The antibody Fv examined here covers a mostly helical surface of a gluconate 2-dehydrogenase sequence from the Terrabacteria group. This surface mixes hydrophobic and charged side chains and extends into an adjoining loop. Nothing has been tested at the bench: structures and effects on binding alike are model predictions.

Target sequence: MADTFLDAHQRETIEAAMARVIPTDDTPGAREAGTIDFLDRYLSGIDYIYALPDGSGFETLTGPRALAWQQRVDHARSVYMSGVVELDKRADNAHGRPFVDLDDGQQDDVLRGLERGTTAPTINYGGPEEPALQQTNAESDLDFFGLLVTHTRQGFLADPIYGGNRGQVGWQTIGFPGPKDLAEVHTGQYTTRQYFSDNPTHRSLQEPS

Starting Fv: VH: QVQLKESGPGLVAPSQSLSITCTVSGFPLTSYDVNWVRQPPGKGLEWLGMISSNGKTNYNSALKSRLSISKDNSKSQVFLKMNSLHTDDTARYYCARFLPYYPDYWGQGTTLTVSS VL: DIQMTQSPASLSASVGETVTITCRASGNAQMQLAWYQQKQGKSPQLLVYYAFPKEDGVPSRFSGSGSGTQYSLKINSLQPEDFGSYYCQHDGSSPKTFGGGTKLEIK

In silico complex, binder last:
Amino acid sequence: MADTFLDAHQRETIEAAMARVIPTDDTPGAREAGTIDFLDRYLSGIDYIYALPDGSGFETLTGPRALAWQQRVDHARSVYMSGVVELDKRADNAHGRPFVDLDDGQQDDVLRGLERGTTAPTINYGGPEEPALQQTNAESDLDFFGLLVTHTRQGFLADPIYGGNRGQVGWQTIGFPGPKDLAEVHTGQYTTRQYFSDNPTHRSLQEPS
Amino acid sequence: QVQLKESGPGLVAPSQSLSITCTVSGFPLTSYDVNWVRQPPGKGLEWLGMISSNGKTNYNSALKSRLSISKDNSKSQVFLKMNSLHTDDTARYYCARFLPYYPDYWGQGTTLTVSS
Amino acid sequence: DIQMTQSPASLSASVGETVTITCRASGNAQMQLAWYQQKQGKSPQLLVYYAFPKEDGVPSRFSGSGSGTQYSLKINSLQPEDFGSYYCQHDGSSPKTFGGGTKLEIK
Repeated sequence: MADTFLDAHQRETIEAAMARVIPTDDTPGAREAGTIDFLDRYLSGIDYIYALPDGSGFETLTGPRALAWQQRVDHARSVYMSGVVELDKRADNAHGRPFVDLDDGQQDDVLRGLERGTTAPTINYGGPEEPALQQTNAESDLDFFGLLVTHTRQGFLADPIYGGNRGQVGWQTIGFPGPKDLAEVHTGQYTTRQYFSDNPTHRSLQEPS
Repeated sequence: QVQLKESGPGLVAPSQSLSITCTVSGFPLTSYDVNWVRQPPGKGLEWLGMISSNGKTNYNSALKSRLSISKDNSKSQVFLKMNSLHTDDTARYYCARFLPYYPDYWGQGTTLTVSS
Repeated sequence: DIQMTQSPASLSASVGETVTITCRASGNAQMQLAWYQQKQGKSPQLLVYYAFPKEDGVPSRFSGSGSGTQYSLKINSLQPEDFGSYYCQHDGSSPKTFGGGTKLEIK
């Protein structure tokens, strides 16, 4: 099954950048959650967009929906491919090495330089008065930094069937109880939207603890 | 400043061996791949092979039996060796730092003439 | 190994015209494709990487596009400095195969 898109360098570079968005500290970060796997599967094509309710796989998209999602995937592919080069350009100009060879502080400096240009909305995983977990703006409007942040957070908190949230580590980090098995998630019994609306004592992923 | 500079013998007789040195500056060979490309007079570019940051090599399959690429990280040098030269090996030889490692840098190239 | 078939091999055009150069990959190149310009007597210069992003300093009249097995370089409103040779390259994993080239000449 062709479920990847990124080459080794692209994958390693984006994974390092995701680890700066949700770092490993007292709790697991993007690396432990495998958020790079979420992204690589999303970029692989339109075969992994909507999980089937019984958890057996994914819906086959056809017609106008397939066209629209292929355009979104194509856009994301181009943004990430140019974004990897931009990370390496900035890393080389500032530090004489590729982004992956930089230390954490240097990687943060590079990413901070990209942050100023983003118009991406903040994704809130907060209480009942906050928007739903799903992003509220179209991905086609996001630059590299906006997509990186959005997909890192989605990969950290999405249903593991999509490739991230490995071992439910993202859900455990925010105190989301999770189902006894994933069938309940795939059938819509546990949607992250309702959990975040009904459990205001959990903290937003965007809020440092 | 990033630079790559090729140096080689210029003129070599057929059946002999070629050795070209690429001396790099401004970046460590432990962080970047280096590629070799040649261009015969009036013809197109031909990728010859590469040596990765970790020392792994890959070669153009048509030339693999005659090519060897190595490096000395401490001297910032990459070496191209080619055996059993033919007049068809007459070309300008480049070393270059390609994607995925941006920015892209090429040497000026060095001309090899193989003549009887 | 992915082979790159570049066309046309030569192209004559006037200043101000728009031209398109194409590369066909023998398999899905996954947008791992670069375009180079080479002026006579000079080293190749990167124009486009990963199918469409442009190298710094490349004029807006250059654009790359494509996916899968079909890729193109378009040059709008040709300028005198655009004449020379153009090459596509599969820039993913090895081998990093070049196309056969296109000589763009003034008409």

Residues are numbered sequentially along each chain, not by an antibody convention. Initially, the light chain lies over target M81, S82, V85 and K89, while the heavy chain reaches target H9, V85, K89, D92, R97, P98 and D101. Each variant is built on, and compared with, the baseline, the best design up to that point.

## Variant 1

Heavy-chain P100N + light-chain S93E is predicted to be beneficial. In CDR-H3, proline only packed against target H9, whereas the asparagine amide hydrogen-bonds to both H9 and D88. Heavy-chain L99 gains packing on target D88 and K89, and heavy-chain P28 on target R97, although light-chain Y50 loses target V85. Light-chain position 93, previously out of contact, now places a negative charge near target D7. That potential repulsion makes the asparagine the likelier source of improvement, but neither mutation is tested alone. Both enter the baseline.

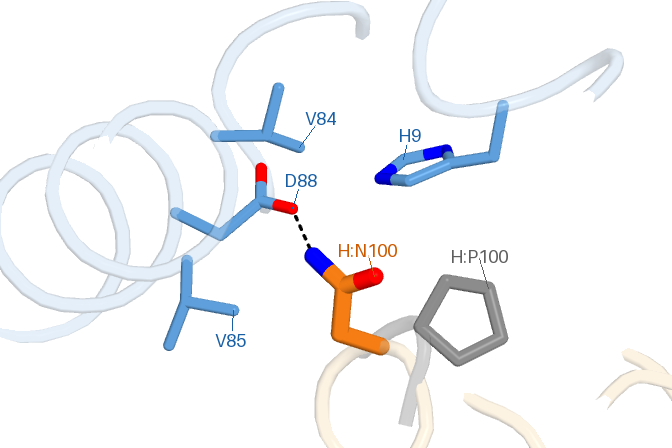
Heavy-chain P100N beside target H9, V84, V85 and D88, with the old side chain gray, the new one orange and target residues blue. These views use one predicted model apiece and draw its polar contacts as dashes; some don't hold up in repeat predictions, and the text doesn't count them.

## Variant 2

Heavy-chain L99Y is predicted to be severely damaging. The leucine rests against target D88, K89 and D92, and with tyrosine the model cannot place the Fv reliably. A larger, rigid ring probably does not fit against this stretch of helix.

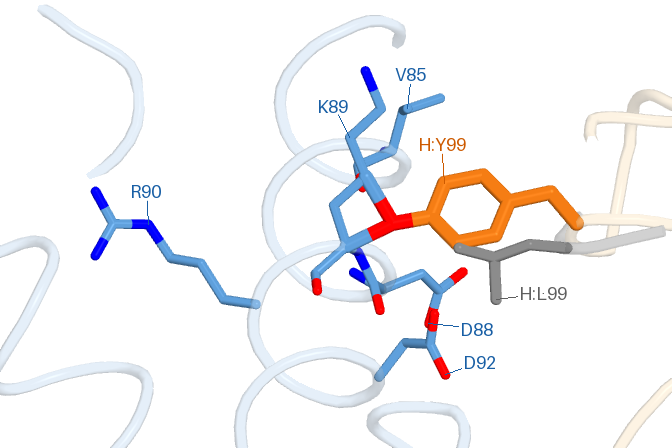
Heavy-chain L99Y with target V85, D88, K89, R90 and D92.

## Variant 3

With light-chain F52E, predicted affinity increases. Neither side chain makes a persistent contact with the target from this CDR-L2 position, so the contacts do not explain the gain. The glutamate joins the baseline.

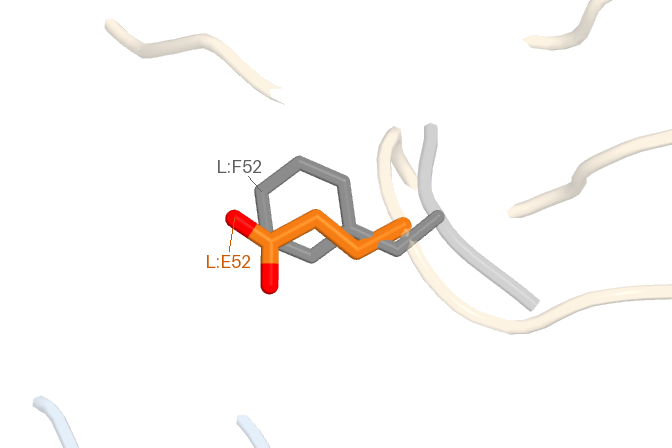
Light-chain F52E, with no target residue near enough to draw.

## Variant 4

Heavy-chain S31Y + light-chain Y49T underperforms in silico. The CDR-H1 serine packed on target P98 and hydrogen-bonded to D101; tyrosine lies against target R97, P98 and D101 without that bond. In the light-chain framework, threonine gives up the contact Y49 made with target V85, and heavy-chain P28 also loses target R97. The added packing at position 31 apparently cannot offset these losses.

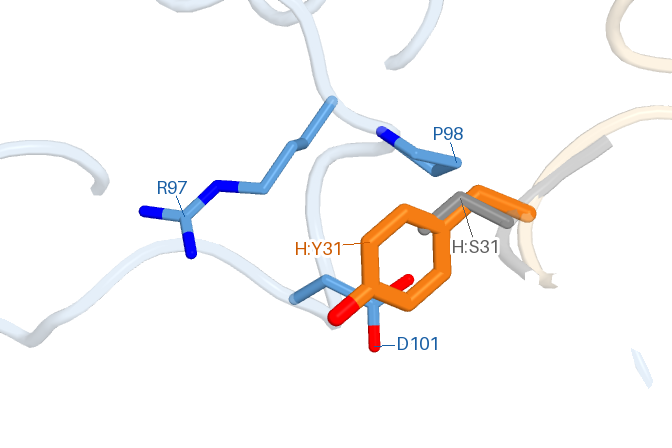
Heavy-chain S31Y with target R97, P98 and D101.

## Variant 5

Heavy-chain Y101F is predicted to diminish binding. The ring still packs on target D7, but the tyrosine's hydrogen bond to it disappears. Because only a hydroxyl is removed, that bond is the likely advantage of tyrosine here.

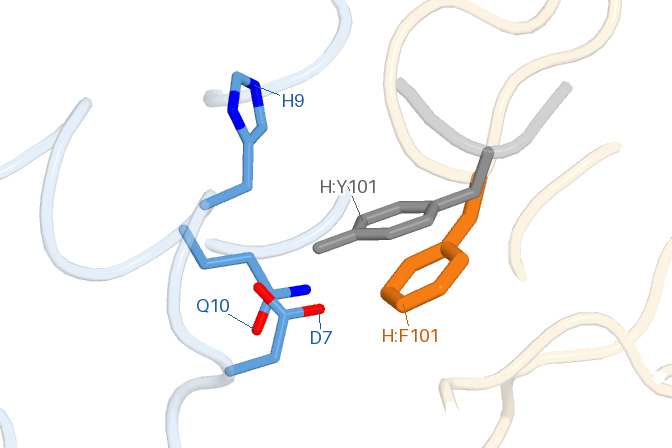
Heavy-chain Y101F with target D7, H9 and Q10.

## Variant 6

For heavy-chain S31L + light-chain Y49N, predicted affinity decreases sharply, and no dependable binding mode emerges. Leucine cannot reproduce the serine's hydrogen bond to target D101, and asparagine offers target V85 far less nonpolar surface than tyrosine did. Either loss could be responsible.

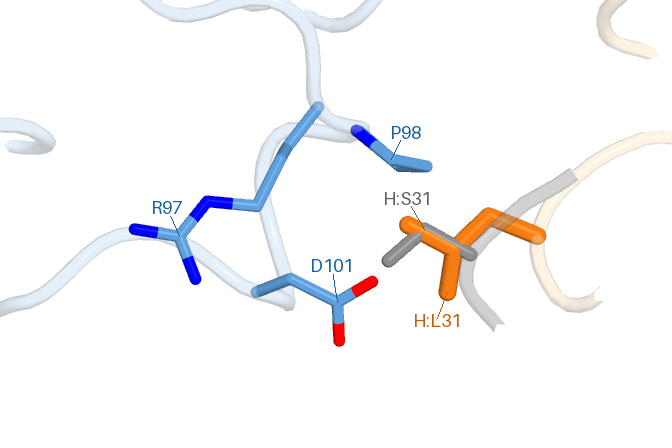
Heavy-chain S31L with target R97, P98 and D101.

## Variant 7

Heavy-chain S31N + D104Y is predicted to be strongly deleterious, leaving the Fv's placement uncertain. Replacing heavy-chain D104 removes a like charge near target D92, but introduces bulk at the base of CDR-H3. Asparagine can donate a hydrogen bond, yet may be too long to meet target D101 as serine does. The two effects cannot be separated.

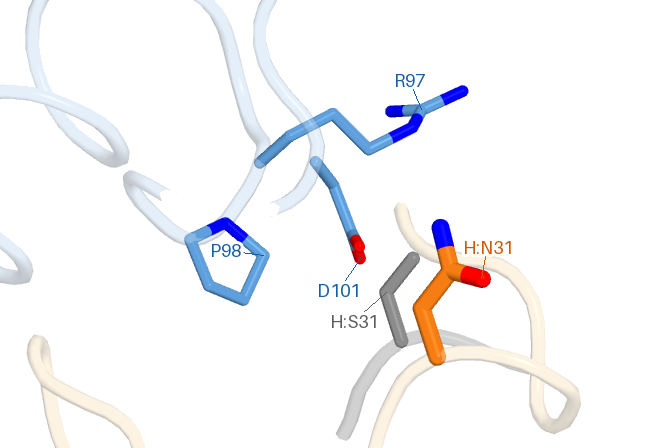
Heavy-chain S31N, overlaid on the baseline pose, with target R97, P98 and D101.

## Variant 8

Heavy-chain S31H + L99R + Y102F underperforms by a wide margin in silico, and the complex is not modelled convincingly. The mutations alter the contacts of S31 with target P98 and D101, of L99 with target D88, K89 and D92, and of Y102 with target V85. Arginine might pair with the aspartates, but it is long and would also neighbor the positive K89. Crowding at position 99 would agree with L99Y, though it is not isolated here.

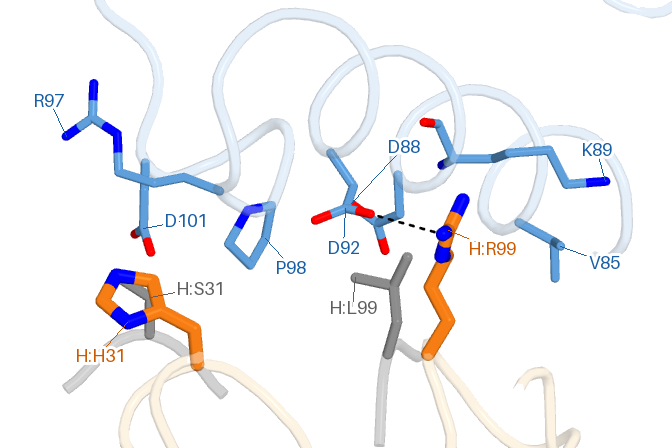
Heavy-chain L99R and S31H with target V85, D88, K89, D92, R97, P98 and D101.

## Variant 9

Heavy-chain R97N + light-chain Y50N is predicted to diminish binding greatly. The baseline arginine forms a salt bridge with target D92, and the tyrosine packs on target M81. Short, neutral amides suit neither role, which may be why the model finds no trustworthy orientation.

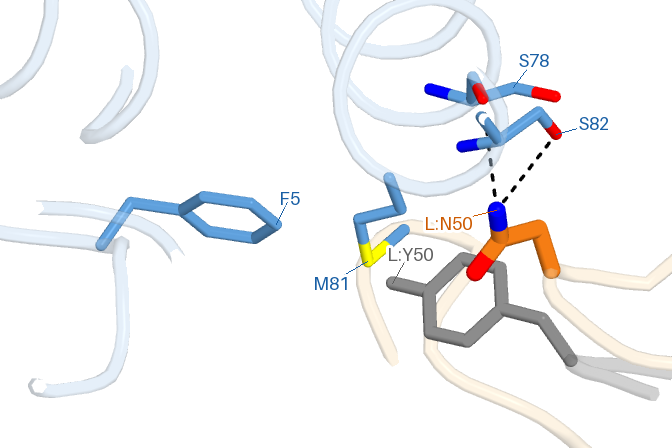
Light-chain Y50N with target F5, S78, M81 and S82.

## Variant 10

Heavy-chain R97N + light-chain Y50V is predicted to be deleterious, though less so than the preceding variant. Valine preserves packing on target M81, while the asparagine loses the salt bridge to D92. Heavy-chain Y102 gains target D88, but heavy-chain P28 loses target R97, and heavy-chain Y32 loses its hydrogen bonds to the backbone of target G96 and R97. The two R97N variants differ only at light-chain position 50, suggesting that the methionine prefers a hydrophobic partner.

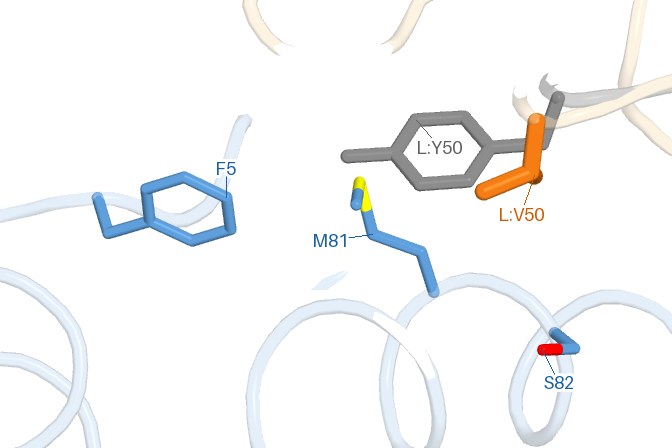
Light-chain Y50V with target F5, M81 and S82.

## Variant 11

Predicted affinity decreases steeply with heavy-chain R97T + Y102L + light-chain P53I, and no clear docking arrangement remains. Threonine cannot form the salt bridge to target D92, leucine replaces a ring that lay on target V85, and isoleucine replaces a proline that only grazed target S82. The lost positive charge, shared with both R97N variants, is a plausible contributor.

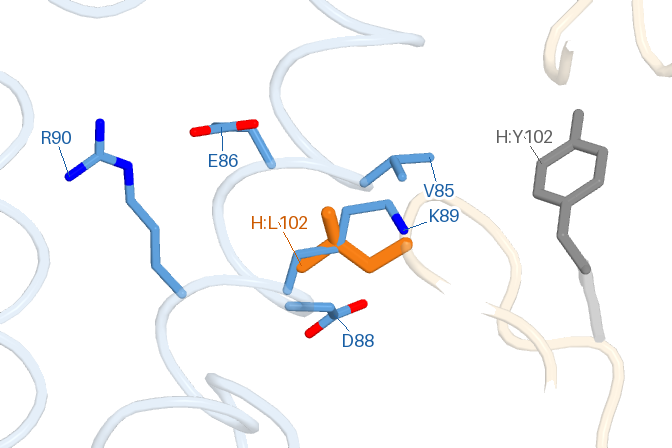
Heavy-chain Y102L, overlaid on the baseline pose, with target V85, E86, D88, K89 and R90.

## Variant 12

Light-chain Y49D + P53L underperforms in silico. Aspartate exchanges the tyrosine's packing on target V85 for a salt bridge with K89, and leucine reaches V85, where proline merely brushed S82. Both new contacts look chemically reasonable, so the aromatic ring at position 49 may be worth more than they supply.

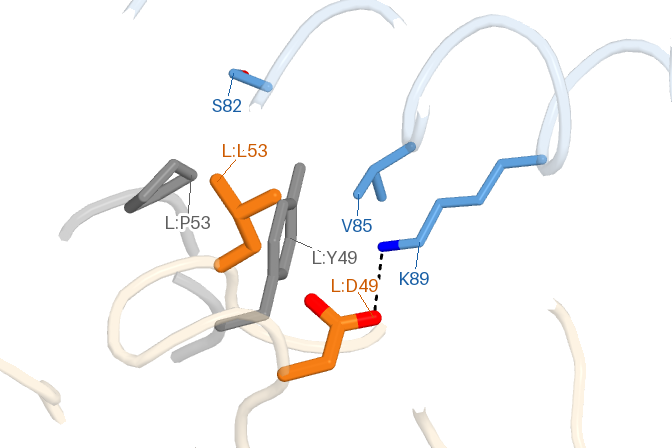
Light-chain Y49D and P53L with target S82, V85 and K89.

## Variant 13

Heavy-chain Y32H is predicted to be highly damaging, and the model no longer settles on a pose. The tyrosine packs on target D92, R97 and P98 while hydrogen-bonding to D92 and the backbone of target G96 and R97. Histidine is also aromatic and polar, but probably too short to link the helix and loop in this way.

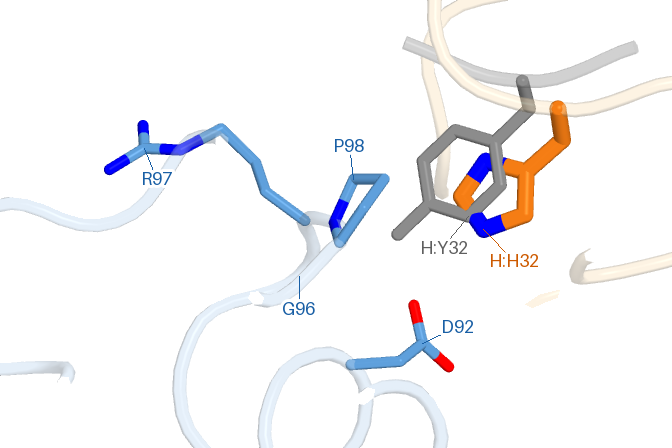
Heavy-chain Y32H with target D92, G96, R97 and P98.

## Variant 14

Heavy-chain S52K is predicted to be neutral. Neither serine nor lysine engages the target consistently from this CDR-H2 position, which fits the lack of effect. The baseline keeps serine.

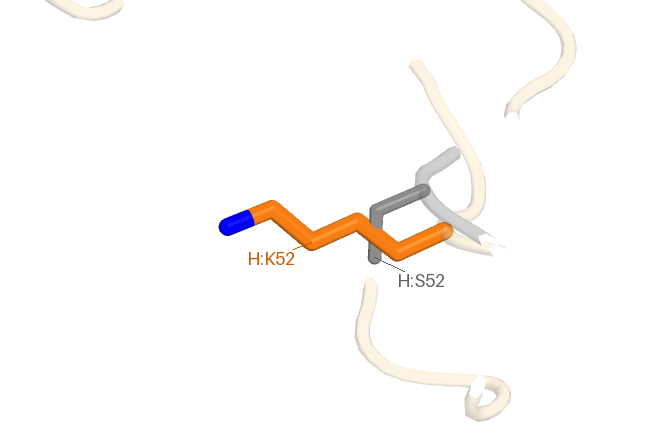
Heavy-chain S52K, with no target residue close enough to show.

## Variant 15

With heavy-chain S31G + light-chain E55M, predicted affinity decreases. Glycine loses the hydrogen bond to target D101 and keeps only a glancing contact with P98 and D101. Methionine abolishes the glutamate's salt bridge to target K89 and finds no other partner. Heavy-chain Y102 also loses target V85, so several losses may share the cost.

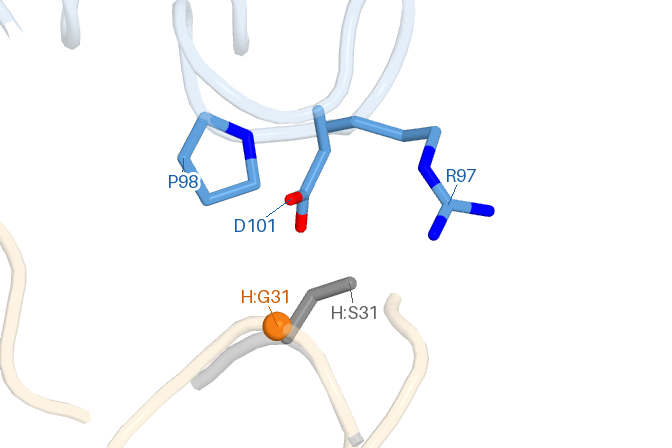
Heavy-chain S31G with target R97, P98 and D101.

## Variant 16

Heavy-chain F98G + light-chain Q32R + P53F is predicted to boost binding. Phenylalanine at light-chain position 53 packs on target S82 and V85, where proline scarcely reached S82. The arginine lightly touches target D7 and Q10, which glutamine did not, and heavy-chain position 98 stays out of contact.

Elsewhere, light-chain Y49 gains packing on target K89, light-chain Y50 packs on S82, and light-chain D56 hydrogen-bonds to N93, while heavy-chain Y101 loses its packing on D7. Broader aromatic coverage of the helix could explain the gain, but no mutation can be credited individually. All three are carried forward.

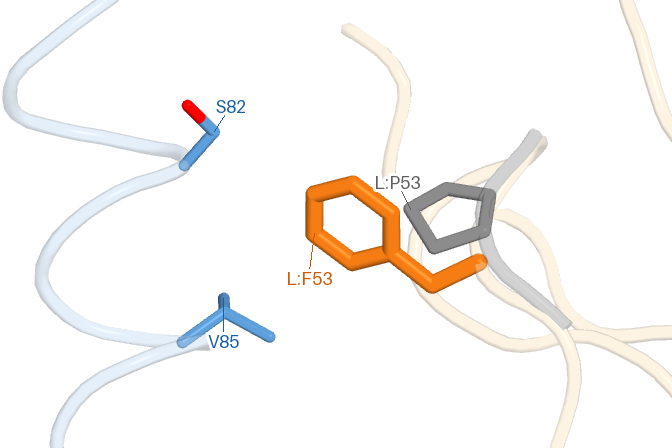
Light-chain P53F with target S82 and V85, the previous binder overlaid on the new pose.

## Variant 17

Light-chain A29I + Q30D + K96T is predicted to be tolerated, with essentially no change. None of these positions holds a stable target contact before or after mutation. Heavy-chain N100 gains packing on target D88 without evident benefit, and the baseline stands.

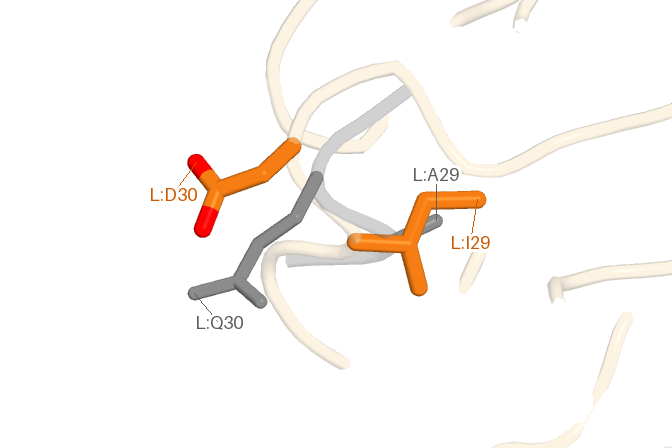
Light-chain Q30D and A29I, with no target residue within drawing range.

## What the predictions favor

The best design is variant 16, carrying heavy-chain F98G + P100N and light-chain Q32R + F52E + P53F + S93E. It far outperforms the starting Fv in silico, although its modelled interface is only moderately confident.

Final Fv: VH: QVQLKESGPGLVAPSQSLSITCTVSGFPLTSYDVNWVRQPPGKGLEWLGMISSNGKTNYNSALKSRLSISKDNSKSQVFLKMNSLHTDDTARYYCARGLNYYPDYWGQGTTLTVSS VL: DIQMTQSPASLSASVGETVTITCRASGNAQMRLAWYQQKQGKSPQLLVYYAEFKEDGVPSRFSGSGSGTQYSLKINSLQPEDFGSYYCQHDGESPKTFGGGTKLEIK

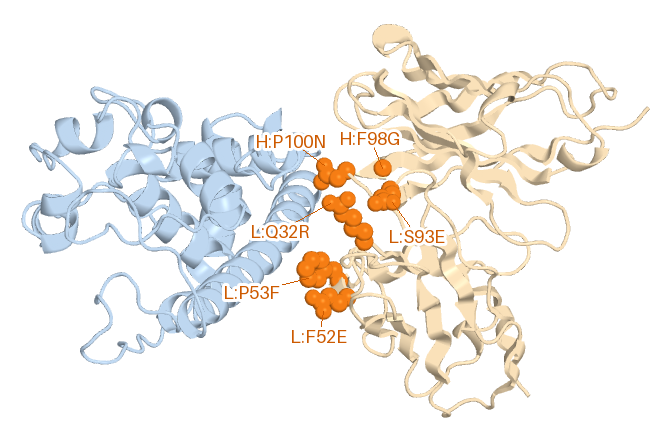
The final complex, with the target pale blue, the binder pale orange and side chains that differ from the start as orange spheres.

The predictions favor aromatic side chains at light-chain positions 49, 50 and 53 to cover target M81, S82 and V85, with light-chain E55 and D56 meeting target K89 and N93. Around target D92, they favor a positive charge at heavy-chain position 97, tyrosine at 32 to reach the neighboring loop, and leucine at 99 against the helix. The other target aspartates take hydrogen-bond donors from the heavy chain: S31 for D101, N100 for D88 and Y101 for D7.

The clearest changes to avoid, each tested alone, are heavy-chain L99Y, Y32H and Y101F, which respectively add bulk, shorten reach and remove a hydroxyl. Every variant replacing heavy-chain S31, heavy-chain R97 or light-chain Y49 also underperforms in silico, but always alongside other mutations, so the case for keeping those residues is less direct.